Designing a nanobody against a periplasmic divalent cation tolerance protein

The site on this periplasmic divalent cation tolerance protein poses a mixed chemical problem. Helices, strands and loops present hydrophobic side chains beside acids and exposed backbone, so a binder must cover nonpolar surface while supplying partners for the polar groups it buries. All structures and effects on binding here are computed, not measured.

Target sequence: MDSIVLVYTTFSNLEEARAISEELLNKKLIICVNIFPKVNSLYLWKGEIHNSYEIVTIMKSRSDQVDGIIKKIEAMHSYDQPAVIVIPIEKTNKSFTNWVNNVLI

Starting nanobody: QVQLVESGGGLVQPGGSLRLSCAASGSKLSNYVNGWYRQAPGEQRESVASMSRNGFPIYADSVKGRFTISRDNAKNTVALQMNSLKPEDTAVYYCHAVRKTPAERVDYWGQGTQVTVSS

Modelled complex:
């Protein structure tokens, strides 16, 4: 039985986040996405702490779609090495699970 | 190091078409995200269209359905086909190439080519 997952990734701009999210929705690789338009990112890079603004997306899908989602995001993403992180979901309400399974046939 | 040279700008009537071309040297365009930006007098430079290293295009809402970005890897060129031109499309158009991570970016710009849409 396939589980529900979240897929987390970040983008340098909102236009890219929207365009890639729409492509994934149109291909039925994800069923919905939340887009957080301005997030402070702090990260280590070459031994220093960097601060930048990013767009965060949290996508909802099913575990059997994960490999396709990662492959598509890597192909479309403007970053040389984007982080695409899958978060497994322990439990969700049944009506949401039914909706996911109806959309991602 | 990549060097970018635009061509194809000019004067055109509303509803007309132009094709911009950008020739790159020093590196393959496919190693970069490629794009076209434009800047009208007194305005900020804005993205018009971009193409991922693997060929996925992204367009600004104001040009969707009218403009098409394409890349010819054999000729090492990126082009912008502009149809149904409007006076508001008048700007200097810049070819752009970028490599980026969240921490670093390296941008390369062409010199720009003027597009004027007027009757």
């Amino acid at each position: 039985m396939d589980s529900i997952v979240l897929v987390y990734t970040t983008f340098s701009n909102l236009e890219e986040a929207r365009a890639i999210s729409e492509e994934l929705l149109n291909k039925k690789l994800i069923i919905c996405v939340n887009i957080f338009p301005k997030v402070n990112s702090l990260y280590l890079w070459k031994g220093e702490i960097h601060n930048s603004y990013e767009i965060v997306t949290i996508m909802k899908s099913r575990s059997d779609q994960v490999d396709g989602i990662i492959k598509k995001i890597e192909a479309m993403h403007s970053y040389d090495q984007p982080a695409v992180i899958v978060i497994p979901i322990e439990k969700t309400n049944k009506s949401f699970t039914n909706w996911v399974n109806n959309v991602l046939i | 190091q990549v060097q970018l040279v635009e061509s194809g700008g000019g004067l055109v009537q509303p509803g007309g078409s132009l094709r911009l071309s950008c020739a790159a040297s020093g590196s393959k365009l496919s190693n970069y995200v490629n794009g076209w930006y434009r800047q009208a007098p007194g305005e900020q430079r804005e993205s018009v269209a971009s193409m991922s290293r693997n060929g996925f295009p992204i367009y600004a809402d104001s040009v969707k359905g009218r403009f098409t970005i394409s890349r010819d890897n054999a000729k090492n060129t990126v082009a912008l086909q502009m149809n149904s031109l409007k006076p508001e499309d008048t700007a200097v158009y810049y070819c752009h190439a970028v490599r980026k991570t969240p921490a670093e970016r390296v941008d390369y710009w062409g010199q720009g080519t003027q597009v004027t849409v007027s009757s």

Numbering runs sequentially along each chain, not by an antibody convention. Each mutant is built on the running best, initially the starting nanobody, and compared with it. Every change is in the binder, mostly in its recognition loops, CDR1, CDR2 and CDR3.

1. The first change is p.Lys100Met in CDR3. The lysine hydrogen-bonds to target Ser12, packs against Ser78 and Tyr79, and pairs backbones with Asp80. Introducing methionine keeps the predicted affinity about level, and the running best stays. Only the Ser12 bond disappears, suggesting that the lysine's nonpolar stem and backbone matter more than its charge.

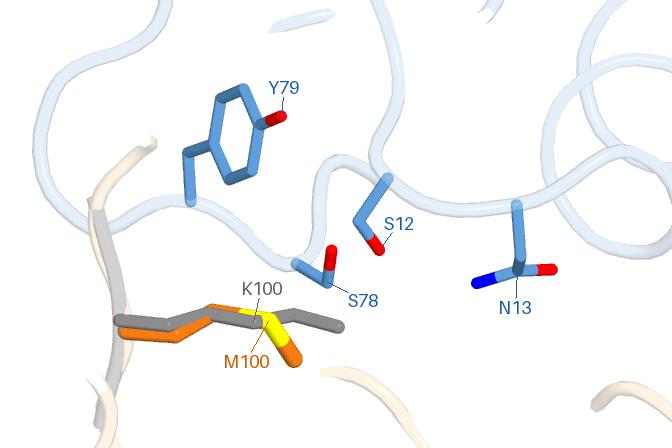
The p.Lys100Met change beside target Ser12, Ser78 and Tyr79, with the old side chain gray, the new one orange and target residues blue. In every panel, a dashed line is a polar contact in that particular model; only those that persist from model to model count as bonds in the text.

2. In p.Phe56Ile/p.Arg99Asn/p.Pro102Glu, Phe56 of CDR2 starts against target Ala19, Ile20, Glu23 and Met76. In CDR3, Arg99 forms a salt bridge with target Asp80, while Pro102 touches target Tyr43, Glu54 and Tyr79, its backbone bonding to Tyr43. Checked in silico, this looks like a large downgrade, with no reliable placement. Lost packing, a lost salt bridge or an acid beside target Glu54 could each contribute.

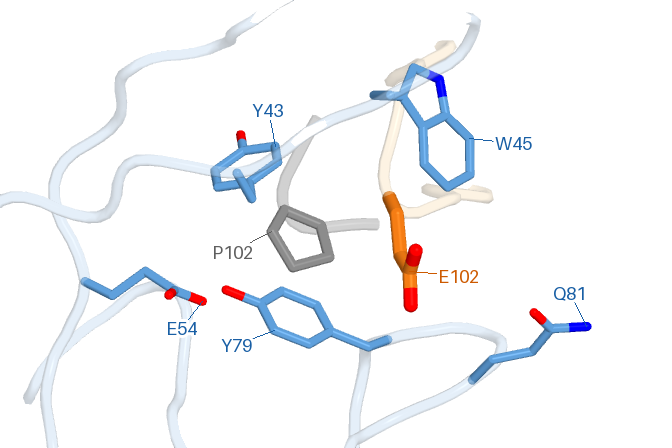
The p.Pro102Glu change, laid onto the earlier pose, near target Tyr43, Glu54 and Tyr79.

3. The change p.Thr101His replaces a CDR3 threonine resting on target Trp45. The predicted consequence is weakened binding. Histidine still meets Trp45, but binder Arg53 loses its hydrogen bond to the backbone of target His77. The larger ring may shift the binder in this setting.

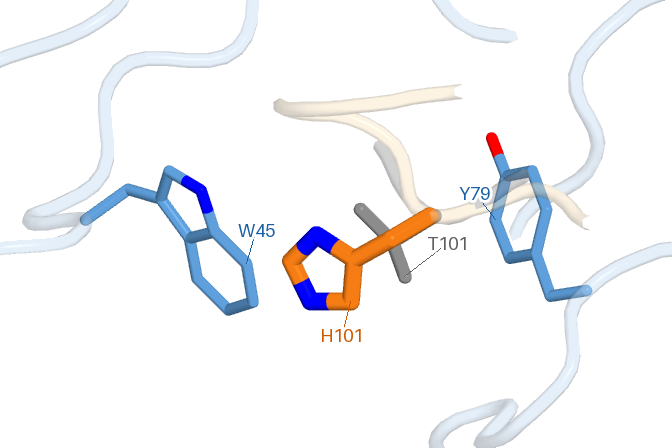
The p.Thr101His change beside target Trp45 and Tyr79.

4. Next, p.Pro102Val replaces the proline lying against target Tyr43, Glu54 and Tyr79. The predicted affinity roughly equals that of the running best, which is retained. Valine reproduces the proline's contacts, although binder Ala103 loses its backbone bond to target Tyr43. The proline ring itself seems dispensable.

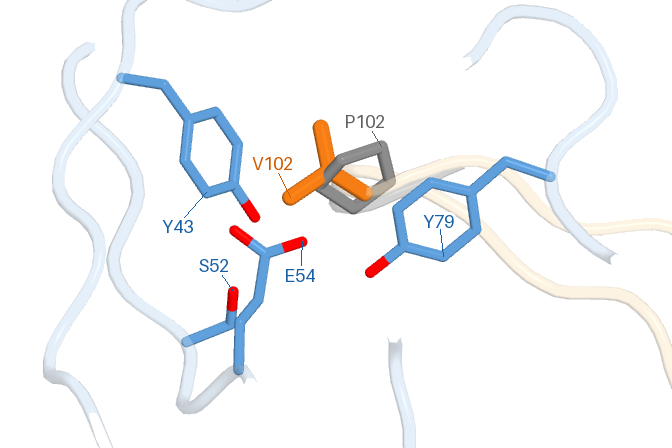
The p.Pro102Val change beside target Tyr43, Glu54 and Tyr79.

5. In CDR2, p.Asn54Gly removes a side chain that leans on the target's helical Ala75. Introducing glycine raises the predicted affinity, and this mutant becomes the running best. Its backbone now hydrogen-bonds to that of Ala75. Glycine's small size and conformational freedom probably let the loop approach the helix more closely.

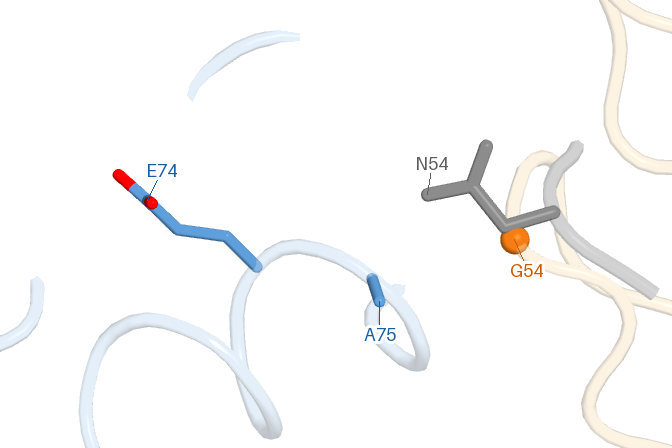
The p.Asn54Gly change beside target Glu74 and Ala75.

6. In p.Lys28Leu/p.Thr101His/p.Pro102His, Lys28 of CDR1 has no lasting target contact, Thr101 touches target Trp45, and Pro102 sits by target Tyr43, Glu54 and Tyr79. Modelled, this looks like a downgrade. Leu28 makes no steady contact either. Both histidines engage target Trp45 and Gln81, with His102 abandoning the proline's partners, while binder Lys100 loses its Ser12 bond and Ser78 packing on the target. CDR3 appears to settle less favorably.

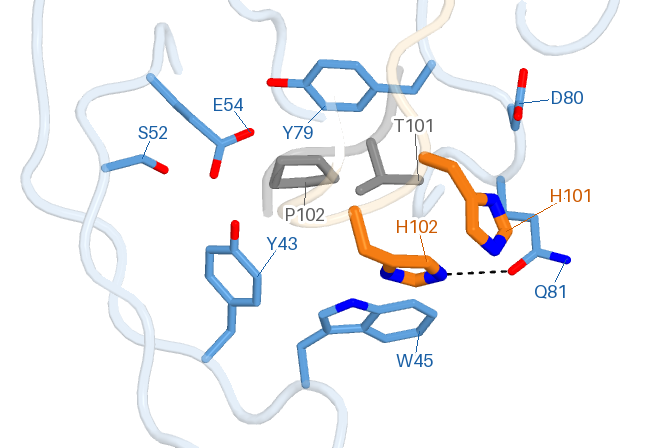
The p.Pro102His and p.Thr101His changes near target Tyr43, Trp45, Glu54 and Gln81.

7. The mutant p.Phe56Tyr/p.Thr101Leu/p.Ala103Pro alters the ring on the target's helices, the threonine on target Trp45, and an alanine that touches target Trp45 and Tyr43, bonding to the latter through its backbone. The expected consequence is greatly weakened binding, with no dependable pose. Tyrosine adds a hydroxyl and proline removes a backbone NH; either could hurt, but neither is isolated.

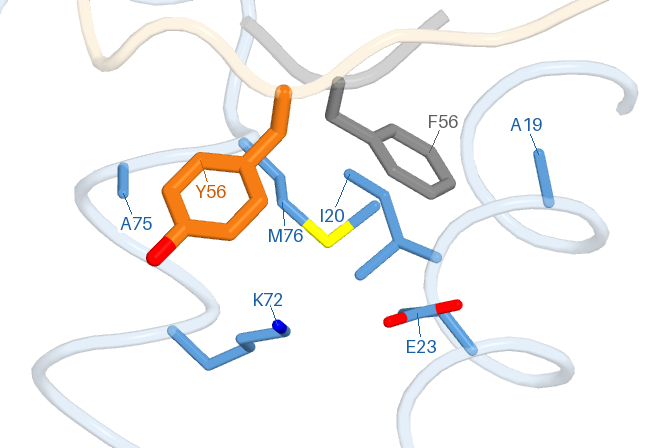
The p.Phe56Tyr change near target Ala19, Ile20, Glu23 and Met76.

8. With p.Arg99Pro/p.Lys100Arg/p.Pro102Leu, the old residues respectively contact target Asp80, target Ser12 and Ser78 through Asp80, and target Tyr43, Glu54 and Tyr79. The predicted affinity trails far behind the running best, and the model cannot place the binder securely. Proline at 99 cannot form a salt bridge and may distort CDR3, though the other changes could share responsibility.

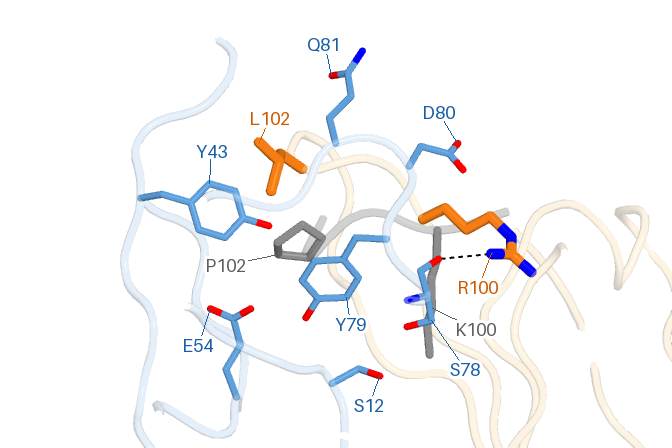
The p.Lys100Arg and p.Pro102Leu changes near target Ser12, Tyr43, Glu54 and Tyr79.

9. In p.Ser52Thr/p.Arg53Asp/p.Lys100Arg, binder Ser52 bonds to the backbone of target Ala75 and touches Met76. Binder Arg53 bonds to the backbone of target His77, Ser78 and Tyr79 and pairs with Asp80; binder Lys100 lies along the same loop. Introducing these changes sharply lowers the predicted affinity, leaving the pose uncertain. Charge reversal is a plausible cause, since aspartate would face backbone oxygens and another acid.

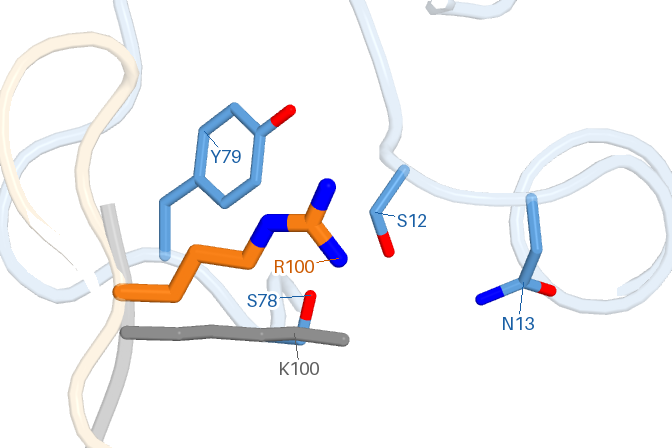
The p.Lys100Arg change beside target Ser12, Ser78 and Tyr79.

10. The mutant p.Phe56Ile/p.Lys100His/p.Pro102Met replaces residues touching the target's helices, its Ser78–Tyr79 loop and its Tyr43 region, respectively. Checked computationally, it looks like a severe downgrade. No trustworthy arrangement emerges. It shares isoleucine at 56 with mutant 2, which raises a suspicion without isolating a cause.

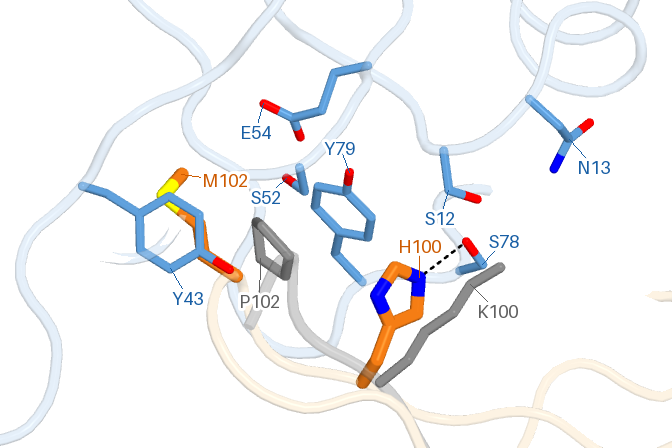
The p.Lys100His and p.Pro102Met changes near target Ser12, Tyr43, Glu54 and Tyr79.

11. In p.Ser52Gln/p.Gly54Lys/p.Lys100Arg, the serine and glycine both bond to the backbone of target Ala75, and the lysine bonds to target Ser12 and Ser78. The computed consequence is much weaker binding, without a credible pose. Longer side chains may crowd CDR2 against the helix. Arginine at 100 recurs from mutants 8 and 9, but always in company.

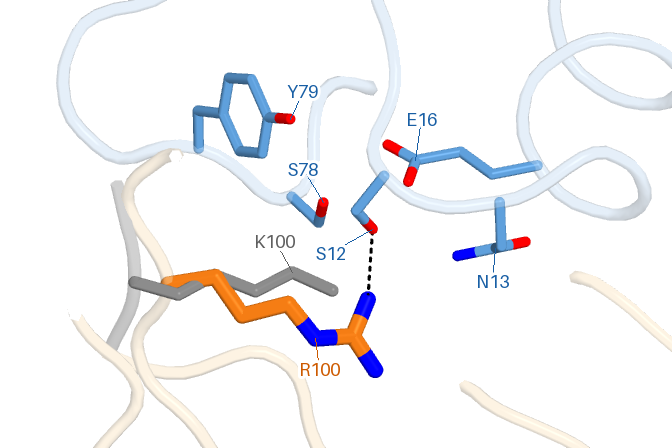
The p.Lys100Arg change near target Ser12, Glu16, Ser78 and Tyr79.

12. Here p.Phe56Ile stands alone, replacing the ring against target Ala19, Ile20, Glu23 and Met76. The predicted affinity falls far short of the running best, and the pose becomes unreliable. Hydrophobicity is evidently not enough: short, branched isoleucine probably cannot cover this patch as a flat ring does. This change could by itself account for mutants 2 and 10.

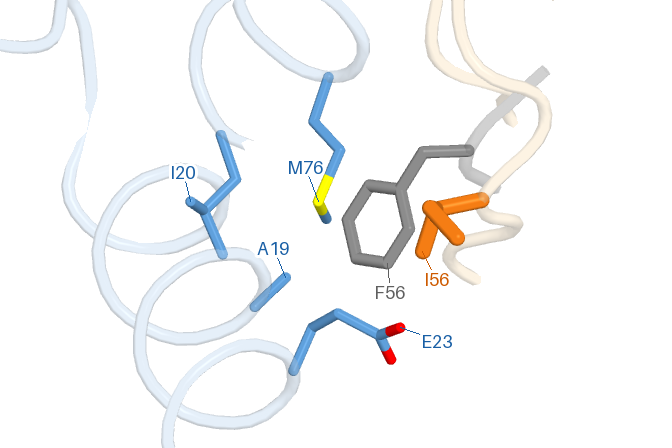
The p.Phe56Ile change beside target Ala19, Ile20, Glu23 and Met76.

13. In p.Ser52Ile/p.Tyr59Asn/p.Ala103Ile, the serine bonds to target Ala75, the CDR2 tyrosine grazes target Glu15, and the alanine meets target Tyr43 and Trp45. Introducing the set greatly lowers the expected affinity, and no convincing complex forms in the model. Isoleucine at 52 lacks the bonding hydroxyl, and both isoleucines add bulk, but the causes cannot be separated.

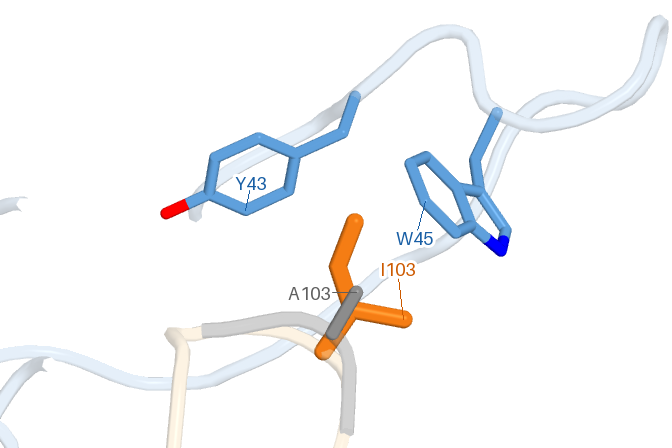
The p.Ala103Ile change beside target Tyr43 and Trp45.

14. The change p.Gly54Phe replaces the glycine that pairs backbones with target Ala75. In silico, it looks like a downgrade. Phenylalanine packs against Ala75 but loses the hydrogen bond, and binder Arg53 trades a backbone bond with target Ser78 for one with Asp80. As with asparagine, a side chain here seems to obstruct the closer backbone contact.

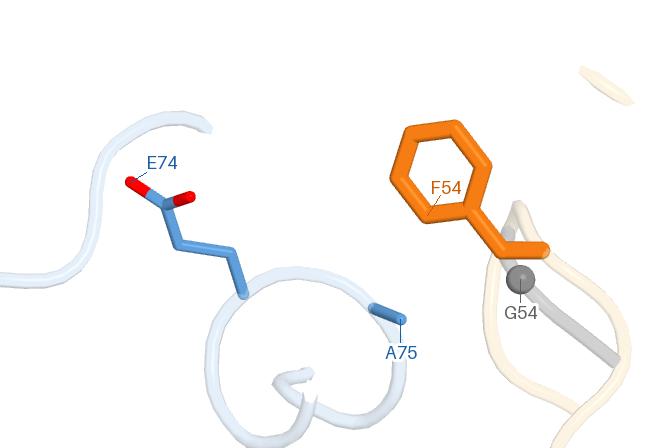
The p.Gly54Phe change beside target Glu74 and Ala75.

15. With p.Pro102Ser, the proline against target Tyr43, Glu54 and Tyr79 is again replaced. The predicted consequence is weakened binding. Serine keeps only Tyr79. Binder Ala103 loses its bond to target Tyr43, and binder Glu104 its hydrogen bond to target Trp45 and salt bridge with Lys46. Since valine is tolerated, serine may be too small to seat the loop.

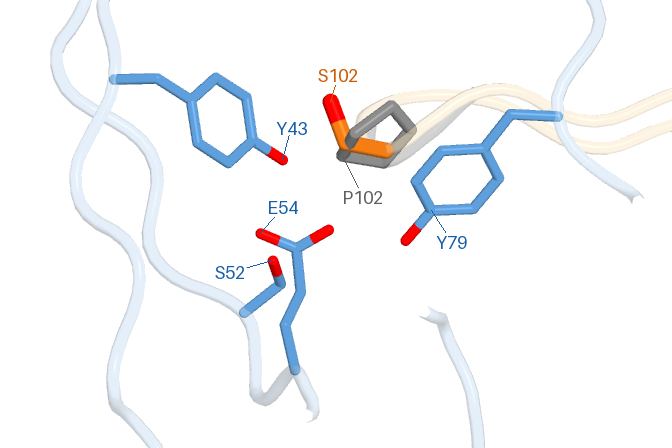
The p.Pro102Ser change beside target Tyr43, Glu54 and Tyr79.

16. In p.Val33Thr/p.Gly54Asp/p.Tyr59Trp, the CDR1 valine rests on target Ser78, the glycine bonds to target Ala75, and the tyrosine brushes target Glu15. The computed affinity is far below that of the running best. Thr33 scarcely reaches Ser78, Trp59 finds no steady partner, and Asp54 packs against Ala75 without the backbone bond. Binder Arg53 switches partners as in mutant 14, so several losses probably add up.

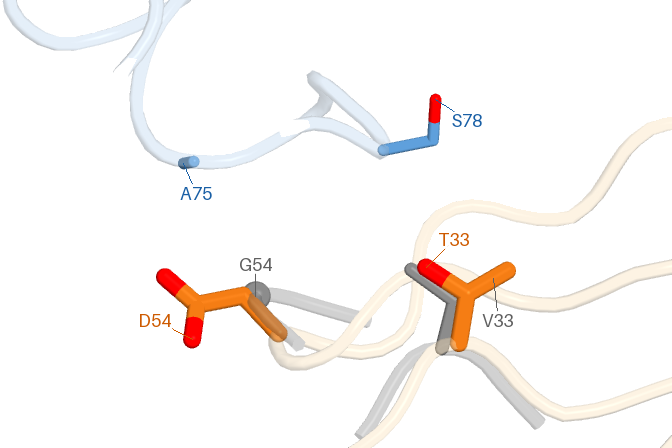
The p.Gly54Asp and p.Val33Thr changes beside target Ala75 and Ser78.

17. The mutant p.Ser52Val/p.Phe56Trp/p.Pro102Val changes two residues that touch target Met76 and the proline by target Tyr43. Introducing it lowers the predicted affinity steeply, with no well-defined pose. Valine at 102 is tolerated alone in mutant 4, so suspicion falls on the lost hydroxyl at 52, the larger ring at 56, or both.

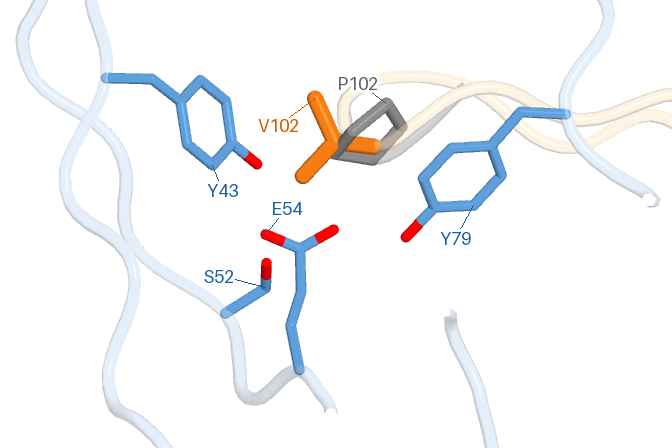
The p.Pro102Val change beside target Tyr43, Glu54 and Tyr79.

18. In p.Lys100Met/p.Thr101His/p.Pro102His, the old residues respectively contact target Ser12 and Ser78 through Asp80, target Trp45, and target Tyr43, Glu54 and Tyr79. Checked in silico, this looks like an upgrade, and it becomes the running best. Met100 keeps the loop packing and backbone bond, His101 touches target Trp45 and Gln81, and His102 packs against target Tyr43 and hydrogen-bonds to Glu54. Binder Ala103 largely withdraws, while binder Glu104 gains bonds to target Tyr43 and His50. The same histidines fare worse in mutant 6, so methionine may help them settle, although that mutant also differs at position 28.

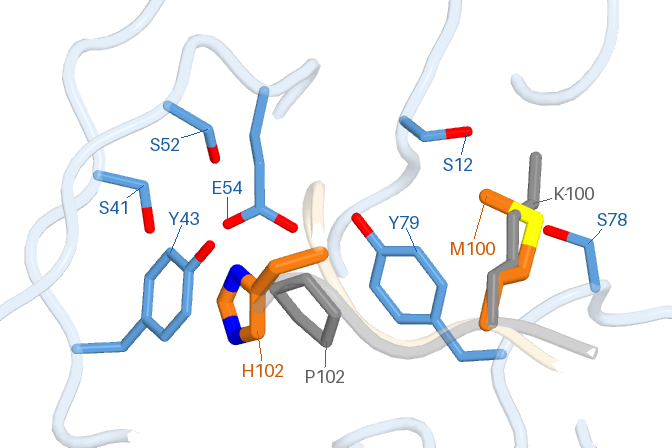
The p.Pro102His and p.Lys100Met changes near target Tyr43, Glu54, Ser78 and Tyr79.

19. In p.Arg53Gln/p.Phe56Met/p.Ala103Arg, the arginine engages target His77 through Asp80, the phenylalanine covers the helical patch, and the alanine now only skims target Tyr43 and Ser52. The predicted affinity trails the running best by a wide margin, and placement is uncertain. Removing both the charge at 53 and the ring at 56 is a likely reason, though the new arginine may contribute.

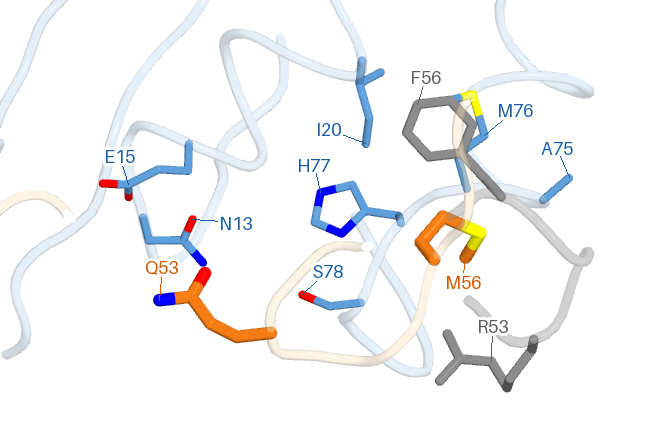
The p.Phe56Met and p.Arg53Gln changes near target Ile20, Met76, His77 and Ser78.

The overall best is mutant 18, carrying p.Asn54Gly/p.Lys100Met/p.Thr101His/p.Pro102His. It is predicted to bind far better than the starting nanobody, with moderate confidence in the modelled interface.

Final nanobody: QVQLVESGGGLVQPGGSLRLSCAASGSKLSNYVNGWYRQAPGEQRESVASMSRGGFPIYADSVKGRFTISRDNAKNTVALQMNSLKPEDTAVYYCHAVRMHHAERVDYWGQGTQVTVSS

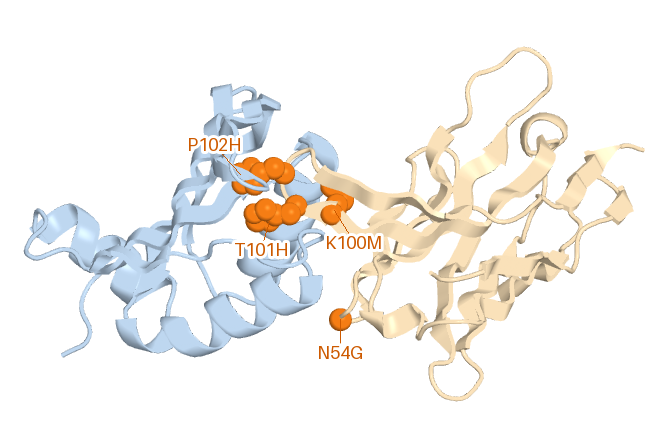
The final complex, with the target pale blue, the binder pale orange and side chains differing from the start as orange spheres.

Against the target's helices, the predictions favor phenylalanine at binder position 56, with Ile58 packing alongside, and glycine at 54 for a backbone bond to target Ala75. Along the target loop from His77 to Asp80, they favor keeping binder Arg53 and Arg99 as partners for the acid, with binder Ser52 and Val33 fitting nearby. Those four are changed only in combinations, so their individual importance is inferred.

In CDR3, position 100 accepts a long side chain, charged or neutral, against target Ser78 and Tyr79. The predictions favor methionine there together with histidines at 101 and 102, which reach target Trp45, Tyr43 and Glu54, supported by binder Glu104. They disfavor isoleucine at 56, a side chain at 54, serine at 102 and histidine at 101 on its own.